Researcher: The target is the cytoplasmic chaperone TorD from Psychrobacter. Its site combines helical surfaces with loops, including stretches near both ends of the chain. The binder is a nanobody, numbered sequentially rather than by an antibody scheme.

Target sequence: MREIDKLLSPLEALQKAVETAGGQTELAKSIDPNQEKLKQQNIWNWLNRDKKTSAKWVVKVSQATGVSCHELRPDIFPEPANDPSNQQDLA

Starting nanobody: EVQLVESGGGLVQAGGSLRLSCAASGFTVSSNNMYWYRQAPGKEREWVAAILTNGTTNYADSVKGRFTISRDNSKNTVYLQMNSLKPEDTAVYYCNVFIRLGGGRSRDYWGQGTQVTVSS

Predicted structure:
């Protein structure tokens, strides 16, 4: 049976992004390879404390994983069509 | 219409192997990140493996070195080769795709799952 169209919650979208990257450490490395500004502990706090992706990092998380900014932070990107994650930086 | 059909599950003794298949239709597997998840009775669904569009593979720590995700683009099919199976691998295994639909929308599609039972 086919699932109906459903928008992920911000936490569910963050979880998908982490899984896409292969884990919290791997997500942090994909965005900031030297982990000077973004570390695994930051991702852990987003998942367990904030229950959402940091506003500072949401665009880079989207670019690294393909999970849209609208899905990660619908409060910041309420219009999917205006979401900068529609622009792939790998072009 | 997007569809995912898992197959290949069954009963196997600990230490054995199984290969799961996920036949996809309505989209191209090579153009989308593909995932395997599993869910044991009474537990939350957990991620197992991902294969990204560029071919990169990622695994949960509990299965690294034992499971291999792969795809065959000519058959539009994703596989999960499971080796050295343990009783704790017993679960329903689900294939999943997260498709970008355009306009900033994405949609999560799931198969119906295939049961894997590992006896000691």
């Amino acid at each position: 049976m086919r699932e109906i169209d459903k928008l992920l919650s911000p936490l569910e979208a963050l979880q998908k992004a982490v899984e896409t990257a292969g884990g919290q450490t791997e997500l942090a490395k994909s965005i900031d390879p030297n982990q000077e500004k973004l570390k695994q502990q930051n991702i852990w706090n987003w998942l367990n404390r904030d229950k959402k992706t940091s506003a500072k990092w949401v665009v880079k998380v989207s670019q690294a994983t393909g999970v849209s900014c609208h899905e990660l932070r619908p409060d910041i990107f309420p219009e999917p069509a205006n979401d900068p994650s529609n622009q792939q930086d790998l072009a | 219409e997007v569809q995912l059909v898992e197959s290949g599950g069954g009963l196997v003794q600990a230490g054995g192997s199984l290969r799961l298949s996920c036949a996809a239709s309505g989209f191209t597997v090579s153009s989308n990140n593909m995932y395997w998840y599993r869910q044991a009775p009474g537990k939350e669904r957990e991620w197992v493996a991902a294969i990204l569009t560029n071919g990169t593979t990622n695994y949960a720590d509990s299965v690294k070195g034992r499971f291999t995700i792969s795809r065959d683009n000519s058959k539009n099919t994703v596989y999960l080769q499971m080796n050295s199976l343990k009783p704790e691998d017993t679960a329903v295994y689900y294939c999943n795709v997260f498709i970008r639909l355009g306009g900033g929308r994405s949609r999560d599609y799931w198969g119906q799952g295939t049961q894997v039972t590992v006896s000691s």

How do they meet?

Modeller: Every structure and binding effect here is a computational judgement of a predicted interface, not a measurement. The nanobody's Tyr35, Tyr37, Asn96, Phe98 and Asp108 surround target Lys16. Its CDR2 lies against target Thr20 and Gly22, while CDR3 reaches target Asp5, Glu71 and Pro80.

Researcher: What happens on changing the nanobody's arginine 100 to aspartate, in CDR3?

Modeller: Predicted binding is greatly reduced. Arg100 hydrogen-bonds to the backbone of target Gly66, whereas the mutant cannot be placed reliably. Aspartate is shorter and oppositely charged, so it probably cannot replace that donor.

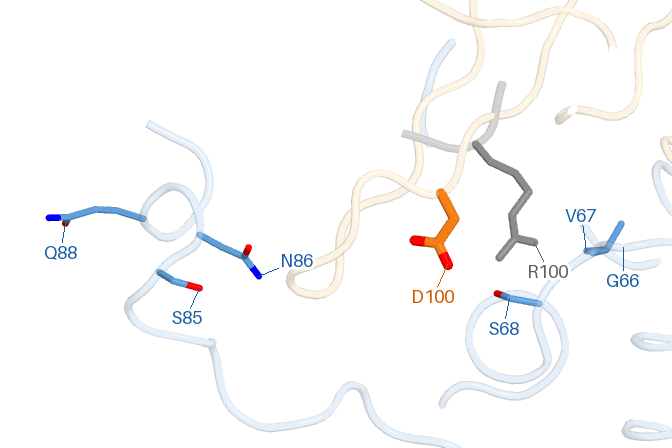
Arginine 100 to aspartate near target Gly66 and Asn86, with the old side chain gray, the new one orange and target residues blue. Only one of the repeated predictions is pictured each time, with dashes for its possible hydrogen bonds; the text follows the consensus of the predictions, so the two can differ.

Researcher: And phenylalanine 98 to glutamate with glycine 104 to aspartate, both in CDR3?

Modeller: This mutant is a much poorer predicted binder, with no dependable pose. Phe98 rests against target Leu8, Lys16, Val67 and Glu71, and Gly104's backbone hydrogen-bonds to target Ser68. Burying a carboxylate in that partly hydrophobic patch may be costly, though either change could be responsible.

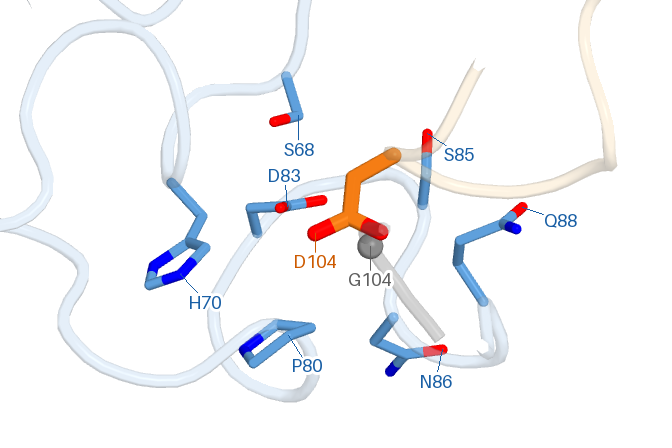
Glycine 104 to aspartate, with target Ser68, His70 and Pro80.

Researcher: What about asparagine 58 to isoleucine in CDR2, with arginine 107 to asparagine in CDR3?

Modeller: Predicted affinity is far lower, and the placement is uncertain. Asn58 hydrogen-bonds to target Thr20's backbone, and Arg107 forms a salt bridge with target Asp5. Isoleucine lacks the polar group and asparagine the charge, so both losses could matter.

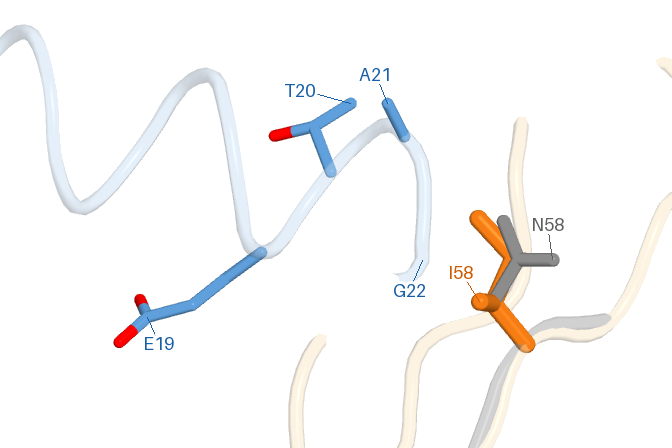
Asparagine 58 to isoleucine beside target Thr20, Ala21 and Gly22.

Researcher: Within CDR3, how do arginine 105 to lysine and aspartate 108 to tyrosine fare together?

Modeller: The pair underperforms badly in silico and yields no trustworthy pose. Arg105 leans on target Pro80, and Asp108 forms a salt bridge with target Lys16. Lysine preserves a charge while tyrosine removes one, making position 108 the likelier cause.

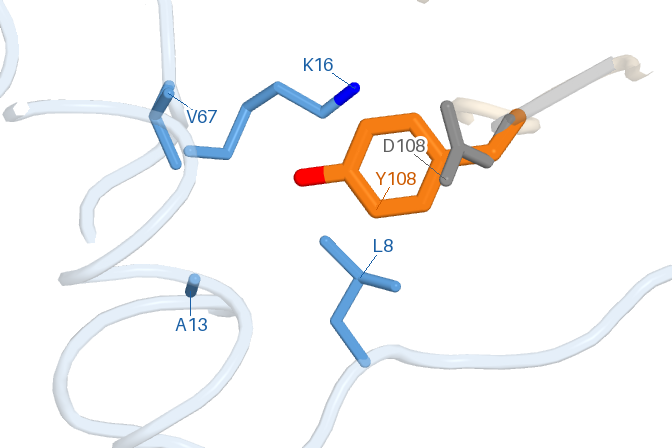
Aspartate 108 to tyrosine near target Leu8 and Lys16.

Researcher: Suppose arginine 105 to lysine comes with glycine 103 to valine instead?

Modeller: Predicted binding is essentially unchanged, so the starting design remains the current lead. Val103 settles against target Pro80, which glycine only grazes, while Lys105 leaves that proline and just brushes target Glu71. Gain and loss may cancel. Lysine being tolerated here also casts more suspicion on the earlier tyrosine.

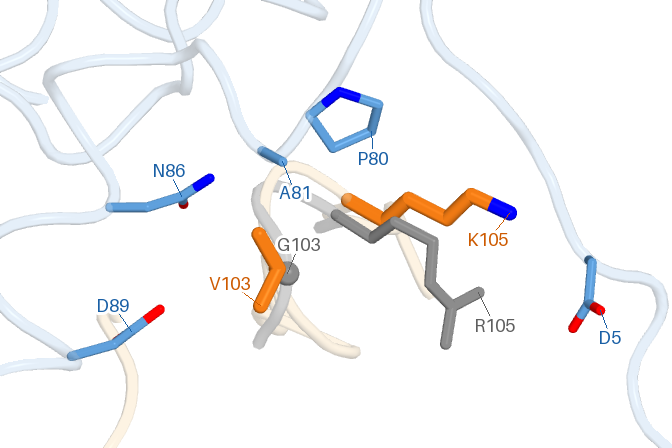
Glycine 103 to valine and arginine 105 to lysine, with target Pro80 and Ala81.

Researcher: What does tyrosine 35 to glutamine do in CDR1?

Modeller: That mutant is expected to be a much weaker binder. Tyr35 lies against target Lys16 and Thr20, hydrogen-bonding to the threonine; with glutamine, no reliable arrangement emerges. Glutamine can form hydrogen bonds too, so the ring's shape and reach probably matter.

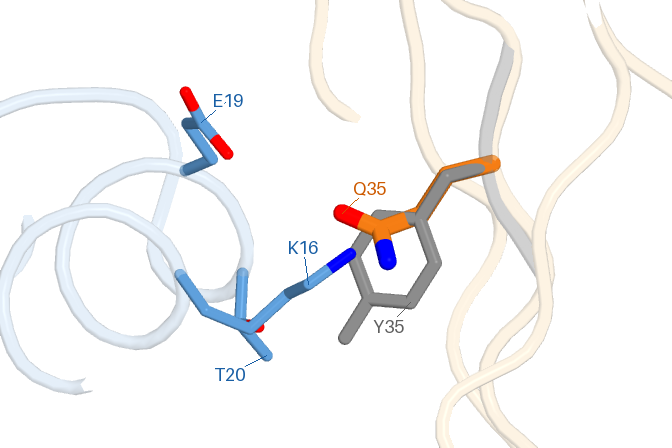
Tyrosine 35 to glutamine beside target Lys16, Glu19 and Thr20.

Researcher: And asparagine 33 to histidine in CDR1, with glycine 104 to leucine?

Modeller: Predicted binding is greatly improved, and this becomes the current lead. Asn33 only skims target Thr20 and Thr65, whereas His33 sits against the former and hydrogen-bonds to the latter's backbone. Leu104 gives up glycine's bond to target Ser68 and merely grazes target Asp83. Histidine's polar ring plausibly fills a gap, but neither change can be credited separately.

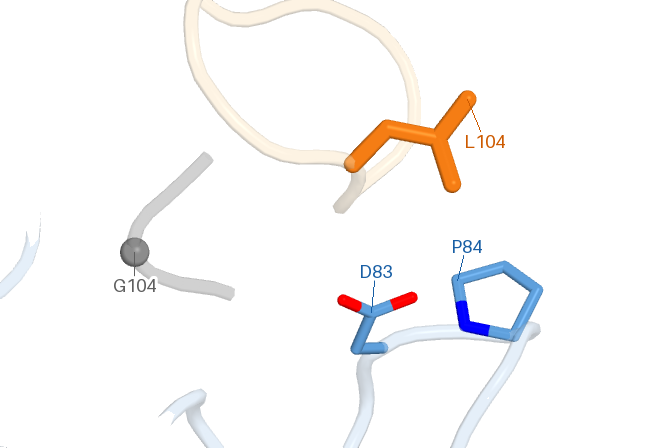
Glycine 104 to leucine near target Asp83 and Pro84.

Researcher: How about asparagine 96 to tyrosine with tyrosine 109 to aspartate, in CDR3?

Modeller: Predicted affinity is much lower than the current lead's, with no credible pose. Asn96 hydrogen-bonds to target Lys16, and Tyr109 rests on target Asp5. A bulky ring might crowd the lysine, and the new aspartate might repel the target's.

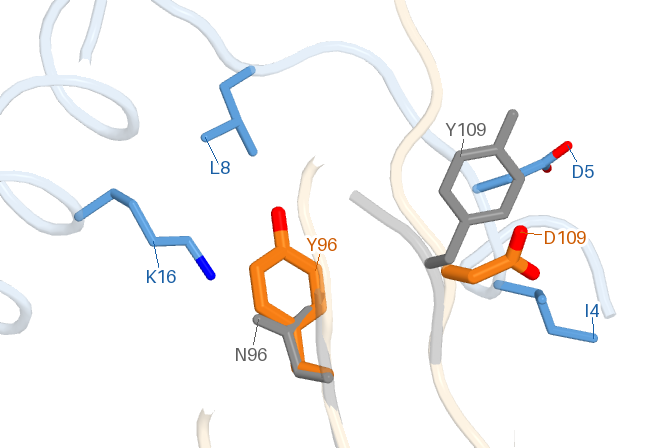
Asparagine 96 to tyrosine and tyrosine 109 to aspartate, with target Asp5 and Lys16.

Researcher: In CDR1, what follows from histidine 33 to tyrosine with tyrosine 35 to phenylalanine?

Modeller: It is a far poorer predicted binder, and its position is unresolved. Phenylalanine lacks the hydroxyl for bonding to target Thr20, while tyrosine may be too large where His33 meets target Thr65. Either could explain it.

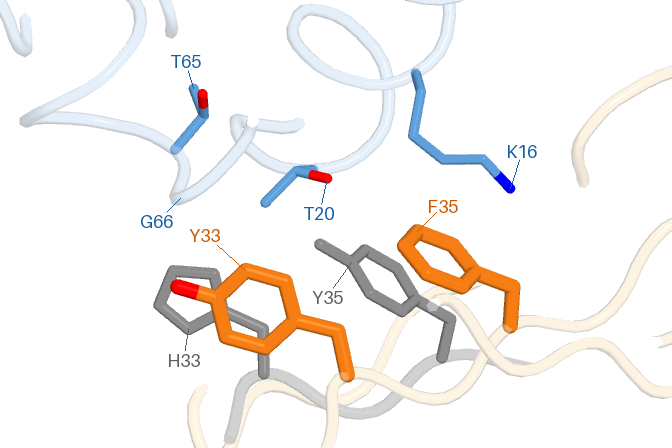
Histidine 33 to tyrosine and tyrosine 35 to phenylalanine near target Lys16, Thr20 and Thr65.

Researcher: What about phenylalanine 98 to isoleucine alone?

Modeller: Predicted binding is sharply reduced. Ile98 keeps target Lys16 and Val67 and adds Gly66, but loses Leu8 and Glu71. The nanobody shifts: its Arg45 gains contacts near the target's N-terminus, but its Tyr37 loses hydrogen bonds to target Lys16 and Glu19. A branched side chain apparently cannot seat it as the flat ring does.

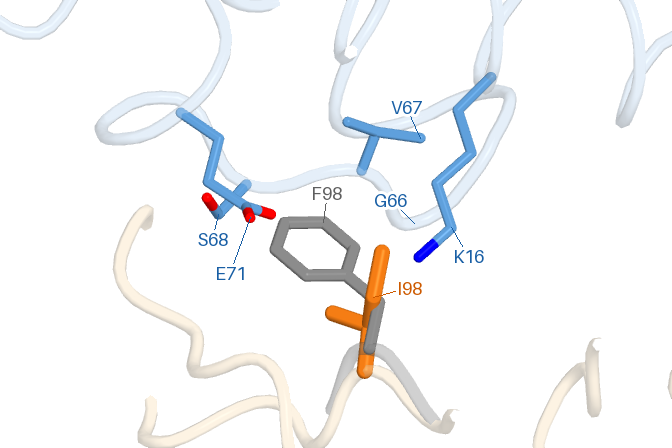
Phenylalanine 98 to isoleucine among target Lys16, Gly66, Val67 and Glu71.

Researcher: And tyrosine 59 to serine, in CDR2?

Modeller: Predicted affinity is about the same, and the change is not kept. Both residues scarcely reach target Gly22, so this ring probably contributes little to the interface.

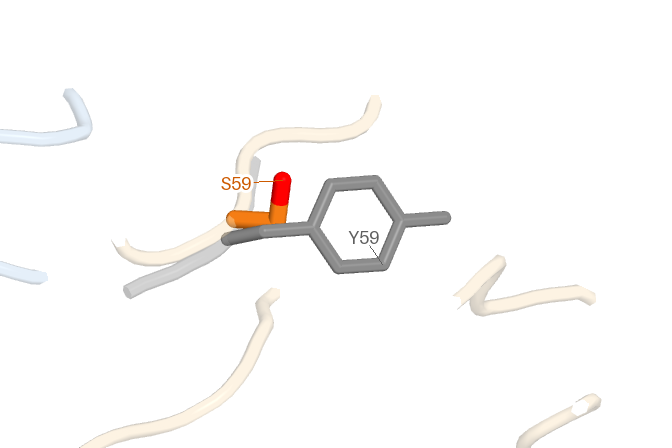
Tyrosine 59 to serine, with no target residue close enough to draw.

Researcher: How does phenylalanine 98 to methionine compare?

Modeller: It underperforms the current lead in silico, though less severely than isoleucine. Met98 retains target Lys16 and Val67 but not Leu8 or Glu71. The nanobody moves, and its Arg107 loses the salt bridge to target Asp5. Flexible methionine may imitate the ring in part, but hydrophobicity alone seems insufficient.

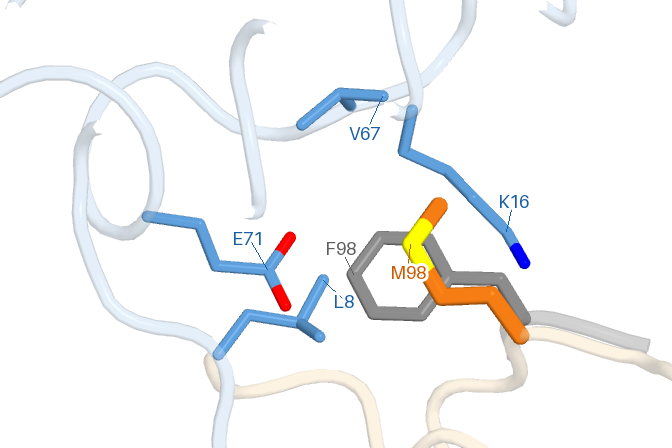
Phenylalanine 98 to methionine among target Leu8, Lys16, Val67 and Glu71.

Researcher: What of leucine 104 to aspartate with tyrosine 109 to leucine?

Modeller: This is expected to be a far weaker binder. Asp104 only brushes target Ser68, His70, Pro80 and Asn86, and Leu109 loses tyrosine's close fit against target Asp5. The nanobody also shifts, gaining contact with target Met1 and Glu3 while its Tyr35 stops resting on target Thr20. The added charge or the lost ring could be responsible.

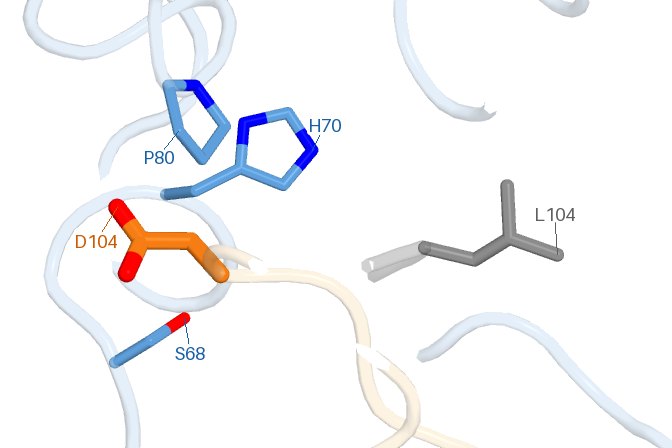
Leucine 104 to aspartate near target Ser68, His70 and Pro80.

Researcher: And arginine 107 to tyrosine?

Modeller: Predicted affinity is higher, so Tyr107 joins His33 and Leu104 in the current lead. Arginine's salt bridge with target Asp5 gives way to packing against target Lys6 and Leu7. Covering their nonpolar atoms seems to outweigh a charge pair that water may partly screen.

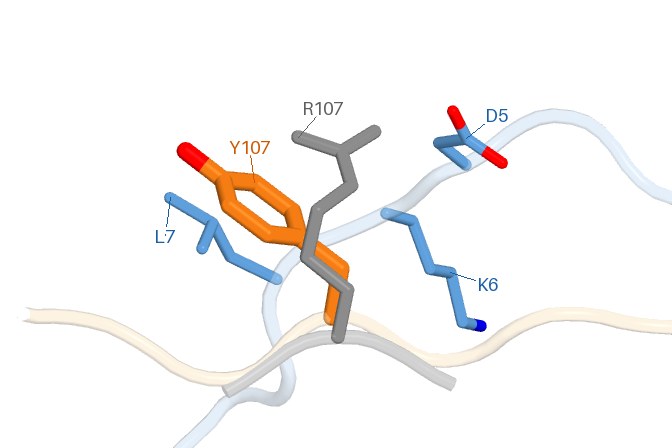
Arginine 107 to tyrosine beside target Asp5, Lys6 and Leu7.

Researcher: What happens with histidine 33 to asparagine and leucine 104 to glycine, restoring those starting residues?

Modeller: Predicted binding is strongly reduced. Asn33 keeps the bond to target Thr65's backbone but loses the packing against target Thr20. In the current lead, Leu104 lies on target Pro80 and Ala81, whereas glycine hardly reaches the proline. This suggests the pair's advantage comes from packing, without showing which position matters more.

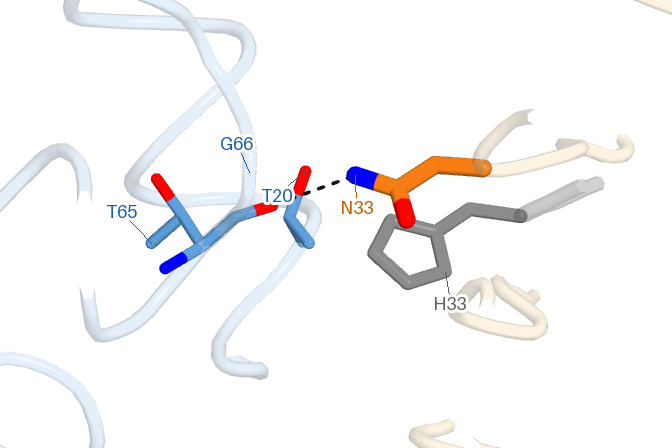
Histidine 33 to asparagine near target Thr20, Thr65 and Gly66.

Researcher: How about arginine 100 to proline?

Modeller: The mutant underperforms heavily in silico. In the current lead, Arg100 hydrogen-bonds to target Asn86 and lies against target Leu90. Proline makes no lasting contact, the pose moves, and the nanobody's Leu104 leaves target Ala81. Lost reach and a constrained loop backbone could both contribute.

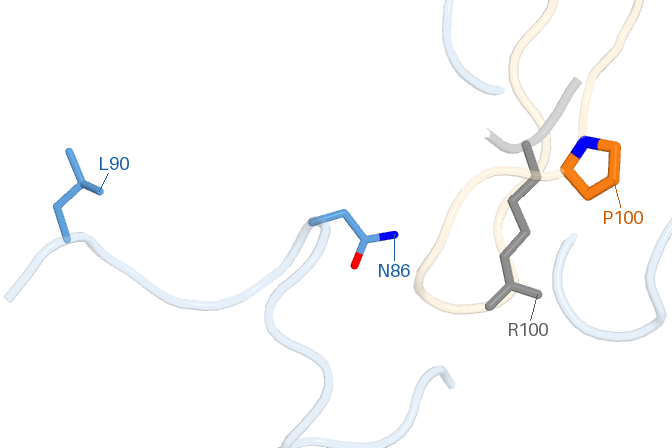
Arginine 100 to proline, with target Asn86 and Leu90.

Researcher: And serine 106 to glutamine with tyrosine 107 to isoleucine, in CDR3?

Modeller: This is a better predicted binder, and both changes are kept. Gln106 retains serine's backbone bond to target Glu71, trades the side-chain bond there for packing, and adds hydrogen bonds to target Gly66 and Ser68. Ile107 keeps target Leu7 and exchanges Lys6 for Asp5. Nearby, the nanobody's Arg105 gains a salt bridge with target Glu71, as its Phe98 loses that contact. Glutamine's longer reach may help, but its effect is not isolated.

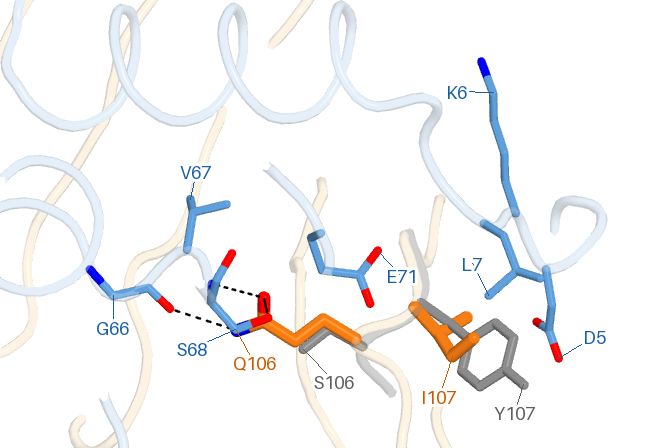
Serine 106 to glutamine and tyrosine 107 to isoleucine, with target Asp5, Leu7, Gly66, Ser68 and Glu71.

Researcher: Which design is best overall?

Modeller: The one carrying asparagine 33 to histidine, glycine 104 to leucine, serine 106 to glutamine and arginine 107 to isoleucine. It is expected to be a much stronger binder than the start, and its interface is modelled with confidence.

Final nanobody: EVQLVESGGGLVQAGGSLRLSCAASGFTVSSNHMYWYRQAPGKEREWVAAILTNGTTNYADSVKGRFTISRDNSKNTVYLQMNSLKPEDTAVYYCNVFIRLGGLRQIDYWGQGTQVTVSS

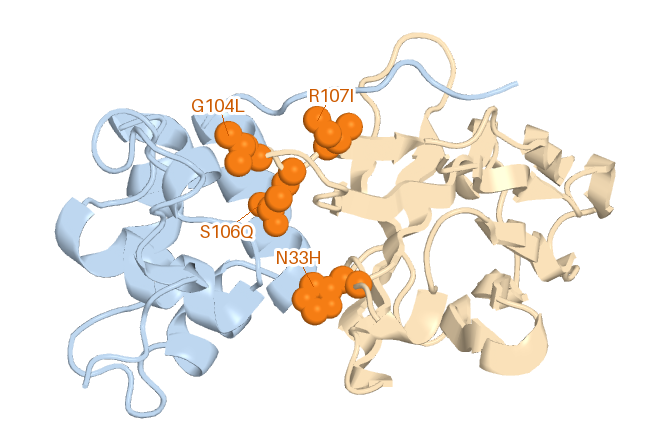
The whole final complex, with the target pale blue, the nanobody pale orange and side chains that differ from the start as orange spheres.

Researcher: So what does this target want from a binder?

Modeller: The predictions favor a preserved core around target Lys16 and Thr20. The clearest cases are the nanobody's Tyr35 and Phe98, where even single replacements lower predicted affinity. Its Tyr37 and Asn96 supply hydrogen bonds to the lysine and its Asp108 a countercharge, though their individual importance is inferred.

Around that core, they favor histidine at nanobody position 33 together with leucine at 104, covering target Thr20 and Pro80. They also favor a long, neutral hydrogen-bonding side chain at 106, paired with a hydrophobic one at 107 against target Leu7. The nanobody's Arg100 is worth keeping, although the final contacts do not explain why, while its position 59 tolerates serine.

The predictions argue against removing the rings at nanobody positions 35 and 98, or putting proline at 100. They also discourage new acidic residues in CDR3: every mutant adding one, at 98, 100, 104 or 109, is a far poorer predicted binder, though most carry a second change.